Side-chain substitutions in a minibinder against Veillonella glutathione reductase

The target is glutathione reductase from Veillonella.

Target sequence: MENLYKELRSFFANDMDLNDLFDSEAIIWIDWREYDEDVVNYFNDMMAEPIDIQTVSNGKPYGDDIVLKKGDKELQIPYGDEQDRDVTIKYFNDFVQPDYEVRWFAESLGNDTLGFTVLSVSEWAKLDDEFGADTVRYYFEPIDFESDMFNLGMDEVFALLALRENSEGVNTQFSTQLDWIRIINKEKTLAEQKEYGQIDLKQYMVAKKELQQIKDEFIATHGEME

Starting binder sequence: MSEEEVEELIQDLTEEFDDFLEALAQADLDEAEKKERIQMMMNYLIDKLDDELAAAGDFDRKDKHKIRRKLFKEMRELVRDYMKR

The predicted pose of the binder on its target:
């Protein structure tokens, strides 16, 4: 049985390269076509203390909701009108804390399948302490309720790939890069709406001022990105 | 199925996708419709690859995902080139 923490440590210590990591057992690969119940079980296989899973009928076309259970703790995942892979992952991650944490392997961006790793919170902390949180998080993005992974649009994926290719030597976290891309895309959309007459000059100026404030705050914190 | 046969299958599906993109460039569709058709065709070709691998019967889940990532990467690069036009 492979020790996932030791595999990741070897990567950060430069004892294996990124291609070796892609082929390792430290990354569980999940596609968009799998059942979300199976996704939960793949994460369970990475944990020494797995959680219980049940399904309950919900009267909707997709049929069943997933219920997570551990001891007295229980959560029926609050899907909307359909199951959503990102929602499953986000609520699983929240449910298993503070004992375990799921992180997204950010280098899986732009693949048919996305990579994830589950470690204990203490194991993530050891990696962060030894190698620096910025370095670890650049490759293994922490997940929260605002995360987008499977739900990223095609244009966002291409922009993020380009930005990450051009960011060599700077460990900007994936979520920060995504925020920048979305600011830039909103600027482009706003300019197009004005150009094609979808909004008037007054509406444009109000929206542009609000967006510029957001952009200025981003730049003050993170700098401009390419 | 041998590694050589897998690579040939990937090449064939990549060529099919490239032909699709060439035809799509000539289509009288708006940009949003073209992007939707691209996503649908990528999904279709991945499904087609899955079916071929299942028929061969000698691939576990990890192997199939690795092979699918190879095809998807090839198609993604073609889409990137298509969008530069």
């Amino acid at each position: 049985m492979e020790n996932l923490y030791k595999e990741l440590r070897s990567f950060f210590a430069n004892d294996m390269d990124l291609n070796d990591l892609f082929d390792s057992e430290a990354i569980i690969w999940i596609d968009w076509r799998e059942y979300d119940e199976d996704v939960v079980n793949y994460f369970n296989d990475m944990m020494a203390e797995p959680i219980d899973i049940q399904t309950v009928s919900n009267g909707k076309p997709y049929g069943d909701d997933i219920v997570l259970k551990k001891g007295d703790k229980e959560l029926q995942i609050p899907y909307g009108d359909e199951q959503d892979r990102d929602v499953t992952i986000k609520y699983f991650n929240d449910f298993v804390q503070p004992d375990y944490e799921v992180r997204w392997f950010a280098e899986s961006l732009g693949n048919d399948t996305l990579g994830f790793t589950v470690l204990s919170v203490s194991e993530w902390a050891k990696l962060d302490d030894e190698f620096g949180a910025d370095t670890v998080r650049y490759y293994f993005e922490p997940i929260d309720f605002e995360s987008d992974m499977f739900n990223l649009g095609m244009d966002e994926v291409f922009a993020l790939l380009a930005l990450r290719e051009n960011s060599e030597g700077v460990n900007t976290q994936f979520s920060t890069q995504l925020d920048w891309i979305r600011i830039i895309n909103k600027e482009k959309t706003l300019a197009e709406q004005k150009e094609y007459g979808q909004i008037d000059l007054k509406q444009y100026m109000v929206a542009k001022k609000e967006l510029q404030q957001i952009k200025d705050e981003f730049i003050a914190t993170h700098g401009e990105m390419e | 199925m041998s590694e050589e046969e897998v690579e040939e299958l990937i090449q064939d599906l990549t060529e099919e996708f490239d032909d699709f993109l060439e035809a799509l460039a000539q289509a009288d569709l708006d940009e949003a419709e073209k992007k939707e058709r691209i996503q649908m065709m990528m999904n279709y070709l991945i499904d087609k690859l899955d079916d071929e691998l299942a028929a061969a019967g000698d691939f576990d889940r990890k192997d199939k995902h690795k092979i699918r990532r190879k095809l998807f990467k090839e198609m993604r690069e073609l889409v990137r080139d298509y969008m530069k036009r």

All structures and effects on binding described here are computed, not measured.

1. The first step, R68N+R69T in helix 3 of the binder, is predicted to be very harmful. In the starting design, Arg68 forms salt bridges with target Asp31 and Asp112, while Arg69 lies against target Trp29 and Asn111 and hydrogen-bonds to Thr113. With short, neutral side chains in their place, the binder cannot be placed reliably on the target. The step does not separate the two substitutions, and both are discarded.

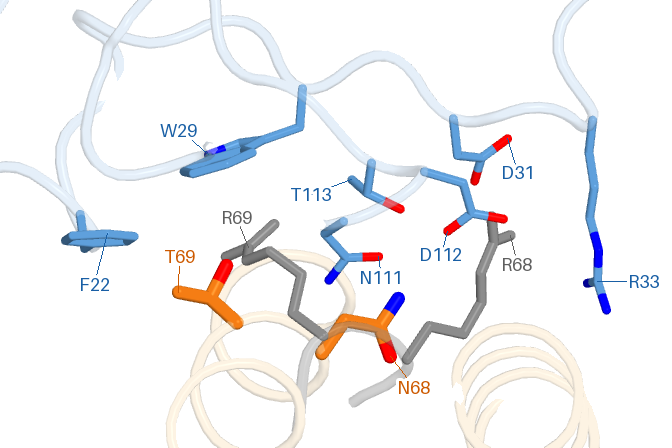
R68N+R69T near target Trp29, Asp31, Asp112 and Thr113, with old side chains in gray, new ones in orange and target residues in blue. Only one of the repeated predictions is pictured each time, with dashes for its possible hydrogen bonds; a bond that most other predictions lack is treated as absent in the text.

2. K35H, in helix 2, is predicted to impair binding. Lys35 makes a salt bridge with target Asp155, whereas histidine hydrogen-bonds to that aspartate and rests against it and Met154. Elsewhere, binder Arg69 loses its hydrogen bond to target Thr113, and binder Arg80 its contact with target Phe158. A mostly neutral ring is probably a poorer partner for the carboxylate, and lysine stays.

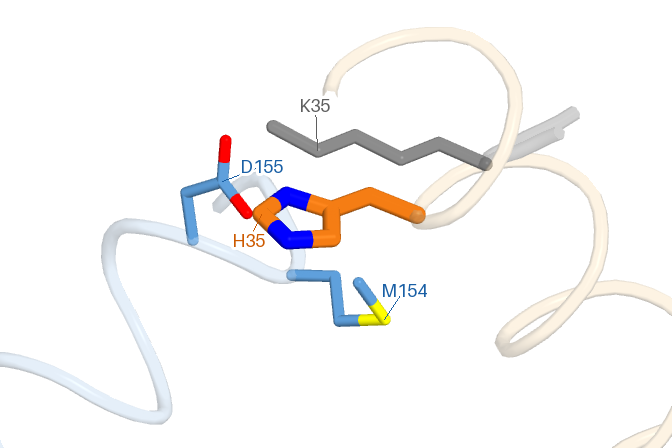
K35H beside target Met154 and Asp155.

3. With R69K, the modelled interface deteriorates sharply. No dependable binding arrangement emerges, although the positive charge is conserved. Lysine lacks the flat guanidinium group of arginine, which suggests that the fit among target Trp29, Asn111 and Thr113 depends on shape and hydrogen-bond geometry more than on charge alone.

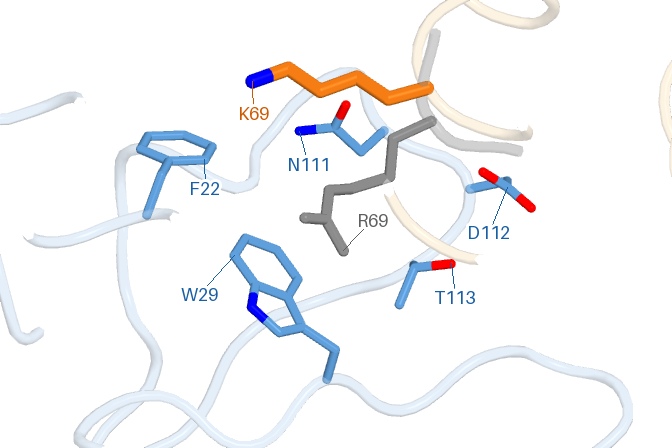
R69K among target Trp29, Asn111 and Thr113.

4. The N43H+R61Y variant is predicted to bind more weakly. Arg61, in helix 3, forms a salt bridge with target Glu34, lies against Tyr42, and hydrogen-bonds to both Tyr42 and the backbone of Trp29. Tyrosine keeps only the backbone bond. In helix 2, His43 reaches target Trp32, where Asn43 had no lasting contact. The loss of arginine's partners is a plausible cause, though neighbouring contacts also shift. The starting design is retained.

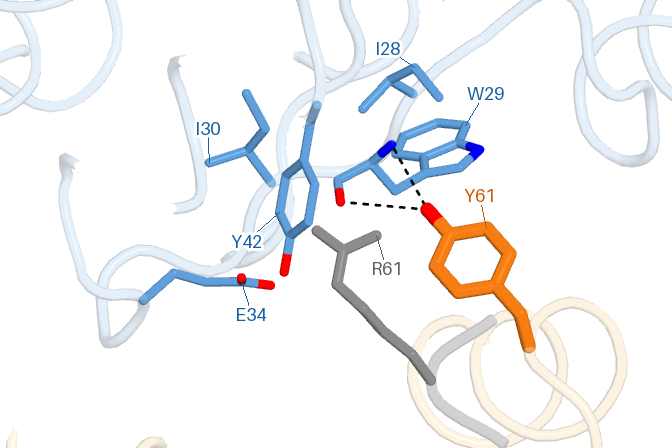
R61Y with target Trp29, Glu34 and Tyr42.

5. K62R, in helix 3, is predicted to improve binding. Lys62 pairs with target Glu25 and hydrogen-bonds to the backbone of Asp23. Arginine gives up the salt bridge but bonds to the target backbone at Asp23, Ser24 and Ile27. Its guanidinium group can donate hydrogen bonds in several directions, which appears to suit the carbonyls in and beside this loop. The K62R variant becomes the best design so far.

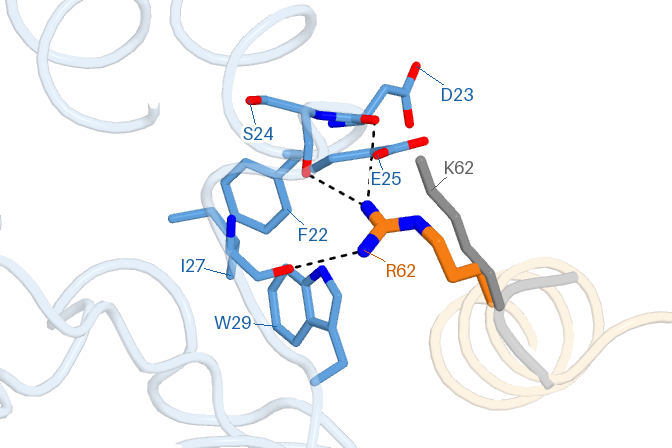
K62R alongside target Asp23, Ser24, Glu25 and Ile27.

6. R69N is predicted to be harmful. Asparagine still touches target Asn111 and hydrogen-bonds to Thr113, and it adds bonds to the backbone of Asp112 and Thr113, but arginine's contact with Trp29 is gone. Binder Arg62 also loses its bond to target Asp23. The new polar contacts may explain why the penalty is milder than with lysine, yet they seem not to replace a long side chain lying against the tryptophan. Arg69 is kept.

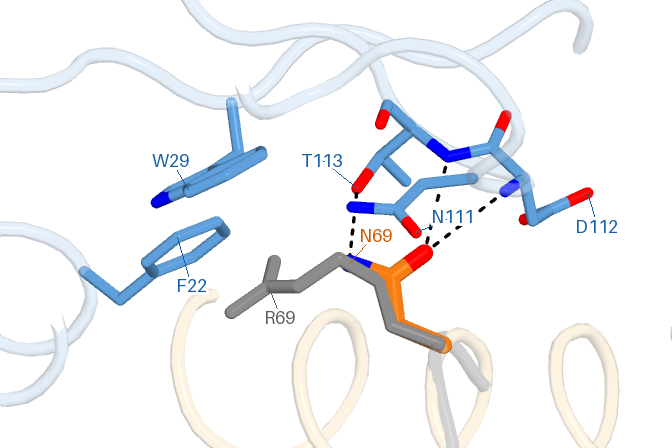
R69N near target Trp29, Asn111, Asp112 and Thr113.

7. F72I, in helix 3, is predicted to impair binding severely. The ring of Phe72 covers the target loop at Gly110, Asn111 and Asp112, and with isoleucine the model finds no trustworthy placement for the binder. Glycine leaves the loop's backbone accessible, and a flat aromatic face probably matches that surface better than a branched aliphatic group does.

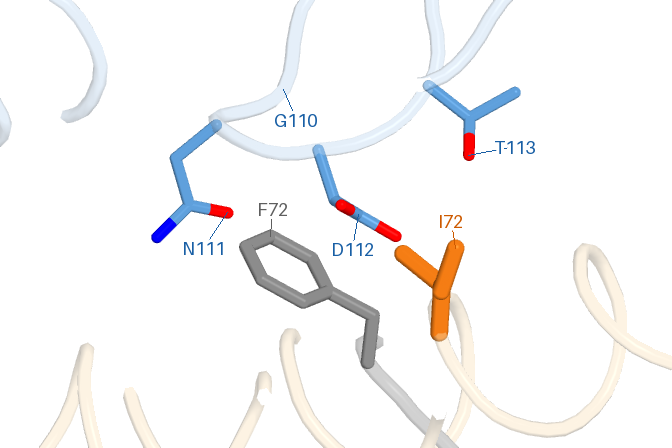
F72I at the target loop from Gly110 to Thr113.

8. On making R62M, the modelled interface deteriorates greatly. Methionine holds no consistent contact with the target, so the backbone hydrogen bonds to Asp23, Ser24 and Ile27 disappear. The bond from binder Arg69 to target Thr113 goes too. Methionine is long and flexible but has no side-chain donor, which points to polar recognition as the role of position 62.

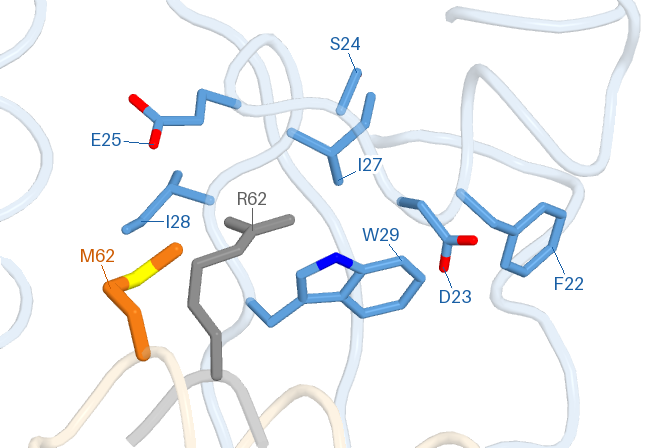
R62M facing target Asp23, Ser24, Glu25 and Ile27.

9. R61Y, now tried alone, is predicted to be very harmful. The complex is too uncertain for the tyrosine's contacts to be read, but the result supports the importance of arginine's links to target Trp29, Glu34 and Tyr42. The smaller penalty in step 4 cannot be credited to N43H, because the two variants also differ at binder position 62. The best design so far still carries only K62R.

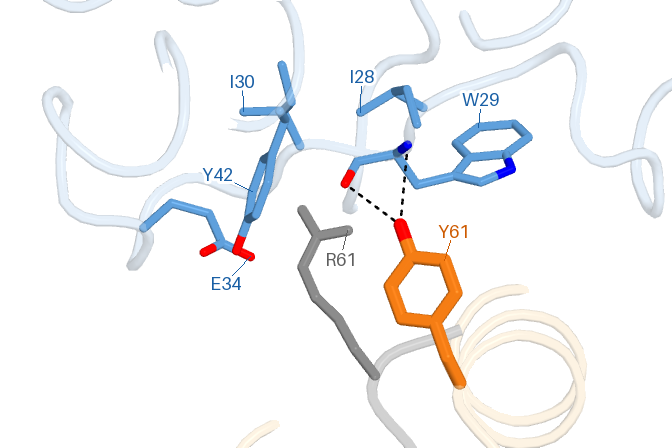
R61Y near target Trp29, Ile30, Glu34 and Tyr42.

10. The D30M+H65Q variant is predicted to bind more tightly. His65, in helix 3, hydrogen-bonds to target Asp31 and touches Thr113. Glutamine keeps the Thr113 contact, settles against Trp29, and hydrogen-bonds to the Trp29 backbone and to Glu34. Binder position 30 lies in a loop and has no persistent target contact before or after. The flexible amide of Gln65 is therefore the likelier contributor, although neither substitution is tested alone. Both are carried forward.

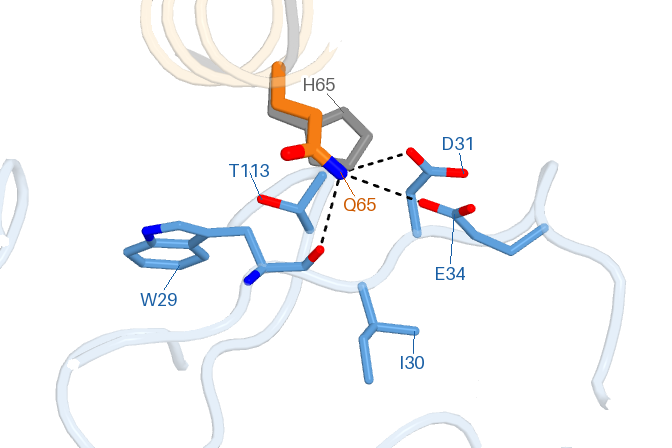
H65Q among target Trp29, Asp31, Glu34 and Thr113.

11. Q65Y+R68H is predicted to impair binding. Tyr65 contacts target Trp29, Asp31 and Thr113 and keeps the hydrogen bond to Glu34, but not the one to the Trp29 backbone. His68 merely leans on target Asp112, where arginine formed salt bridges with Asp31 and Asp112. Removing a cation from this acidic patch is probably costly, though the tyrosine may share responsibility. Neither is adopted.

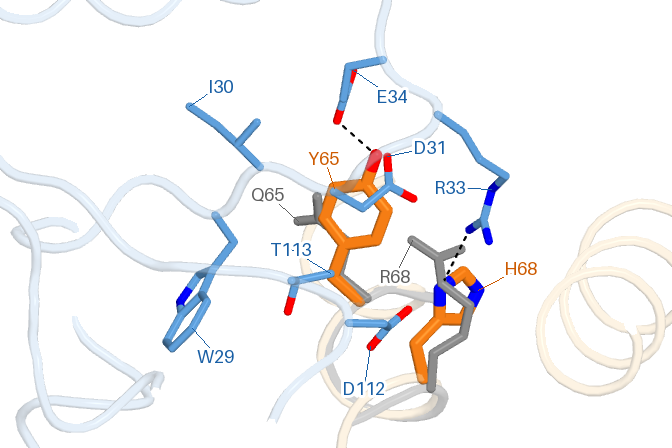
Q65Y+R68H with target Trp29, Asp31, Glu34 and Asp112.

12. With R68Y, the design is predicted to bind more weakly. Tyrosine removes the close approach of like charges between binder Arg68 and target Arg33, but it only grazes target Asp31, Arg33, Asp112 and Thr113. Binder Arg62 and Arg69 also lose hydrogen bonds, to target Ile27 and Thr113 respectively. The salt bridges of Arg68 seem to outweigh any repulsion it brings, and it remains in place.

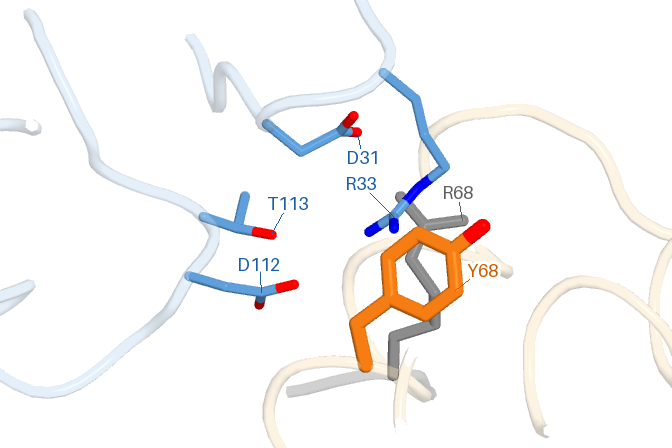
R68Y beside target Asp31, Arg33, Asp112 and Thr113.

13. Q39E, in helix 2, is predicted to be helpful. Gln39 only brushes target Met154, whereas glutamate sits against it. No salt bridge appears for the new charge, and binder Gln65 loses its hydrogen bond to target Glu34, so the contacts do not fully explain the gain. Q39E joins D30M, K62R and H65Q in the best design so far.

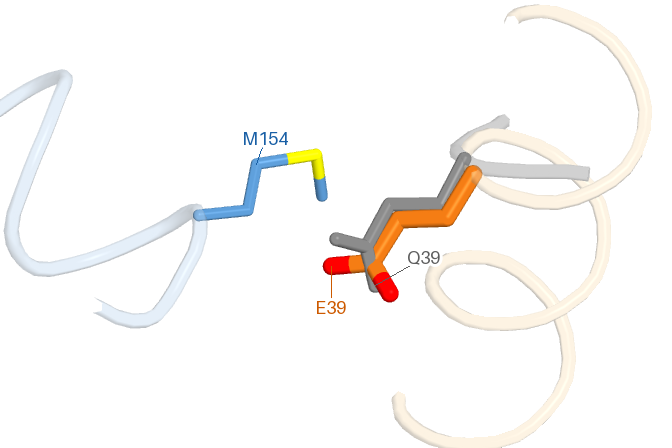
Q39E next to target Met154.

14. After R62K+R69L, the modelled interface deteriorates markedly. Lys62 returns to a salt bridge with target Glu25 in place of backbone bonds to Ser24 and Ile27. Leu69 touches only target Asn111, losing Trp29 and Thr113, and binder Lys66 loses its salt bridge to target Asp23. New contacts from binder Met30 and Glu31 to target Glu192, and from Met30 to target Tyr196, do not compensate. Earlier steps suggest that both substitutions contribute, and both are dropped.

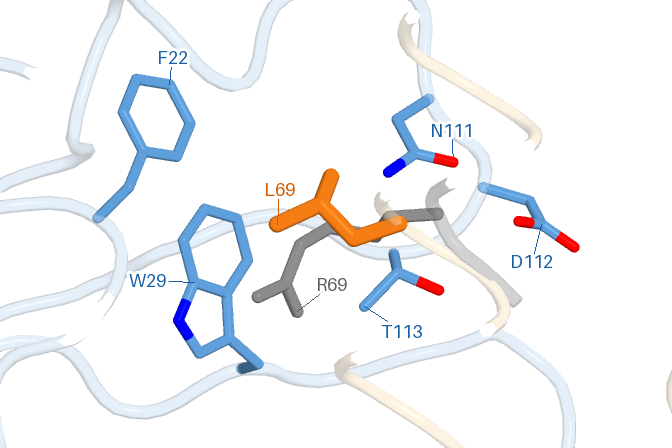
R69L among target Trp29, Asn111 and Thr113.

15. K35L+I46S, both in helix 2, is predicted to be harmless, with no clear gain. Leu35 touches target Asp155 but cannot form lysine's salt bridge. Ser46 hydrogen-bonds to target Arg33 and Asp112, which isoleucine hardly reaches in the best design so far. Elsewhere, binder Met30 gains contacts around target Tyr196, while binder Arg62 and Arg69 lose their bonds to target Ile27 and Thr113. Gains and losses may simply cancel, and the pair is not carried forward.

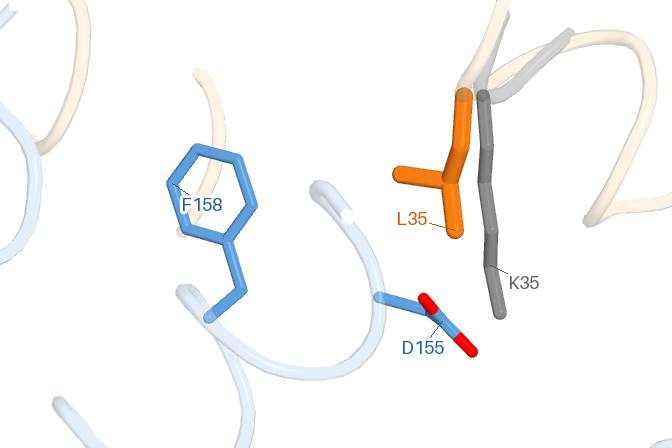
K35L near target Asp155 and Phe158, with the old binder superimposed on the new pose.

16. The E31R+F72I variant is predicted to bind much more weakly. Position 31, in binder helix 2, has no stable target contact as either glutamate or arginine. Ile72 still meets target Asn111 and Asp112 but no longer covers Gly110. Among other shifts, binder Met83 leaves target Phe158, while binder Asp50 gains a salt bridge with target Arg33. Since F72I alone is predicted to be very harmful in step 7, it is probably the main cause here as well.

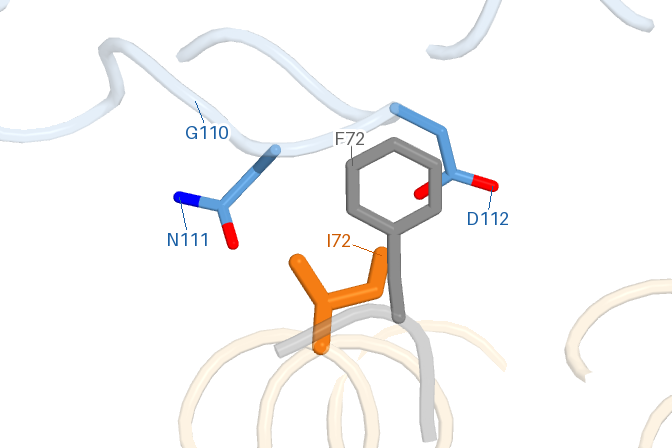
F72I against target Gly110, Asn111 and Asp112.

The best design overall is that of step 13, D30M+Q39E+K62R+H65Q. It is predicted to bind much more tightly than the starting design, and its interface is modelled with confidence.

Final binder sequence: MSEEEVEELIQDLTEEFDDFLEALAQADLMEAEKKERIEMMMNYLIDKLDDELAAAGDFDRRDKQKIRRKLFKEMRELVRDYMKR

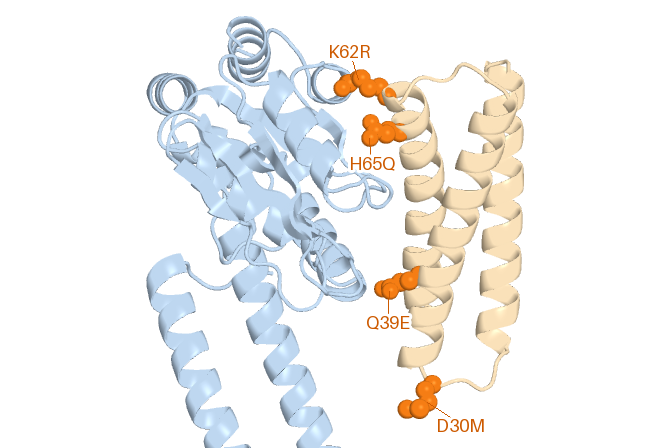
The whole final complex, with the target in pale blue, the binder in pale orange and the side chains of D30M+Q39E+K62R+H65Q as orange spheres.

The predictions favor a binder whose helix 3 presents arginines to the target's acidic side chains and exposed backbone. Arg61 serves target Trp29, Glu34 and Tyr42, Arg62 the target backbone at Ser24 and Ile27, Arg68 target Asp31 and Asp112, and Arg69 target Trp29, Asn111 and Thr113. Position 72 is best served by phenylalanine lying over the target's Gly110 loop. Glutamine suits position 65, though its predicted benefit is seen only together with D30M. Farther along the helix, binder Arg76, Val79 and Met83 gather around target Phe158, but their preferences are untested.

Helix 2 appears more tolerant. There the predictions favor glutamate over glutamine at position 39, beside target Met154, and lysine over histidine at position 35, opposite target Asp155, although leucine is accepted there when paired with I46S.

The predictions argue against replacing the arginines at 61, 62, 68 and 69 with shorter, aromatic or hydrophobic residues, and against trusting substitutions that merely look conservative. Lysine keeps the charge at 62 and 69, and isoleucine keeps the hydrophobicity at 72, yet each is predicted to bind more weakly. This target appears to select for the shape and hydrogen-bonding pattern of a side chain as well as its chemical class.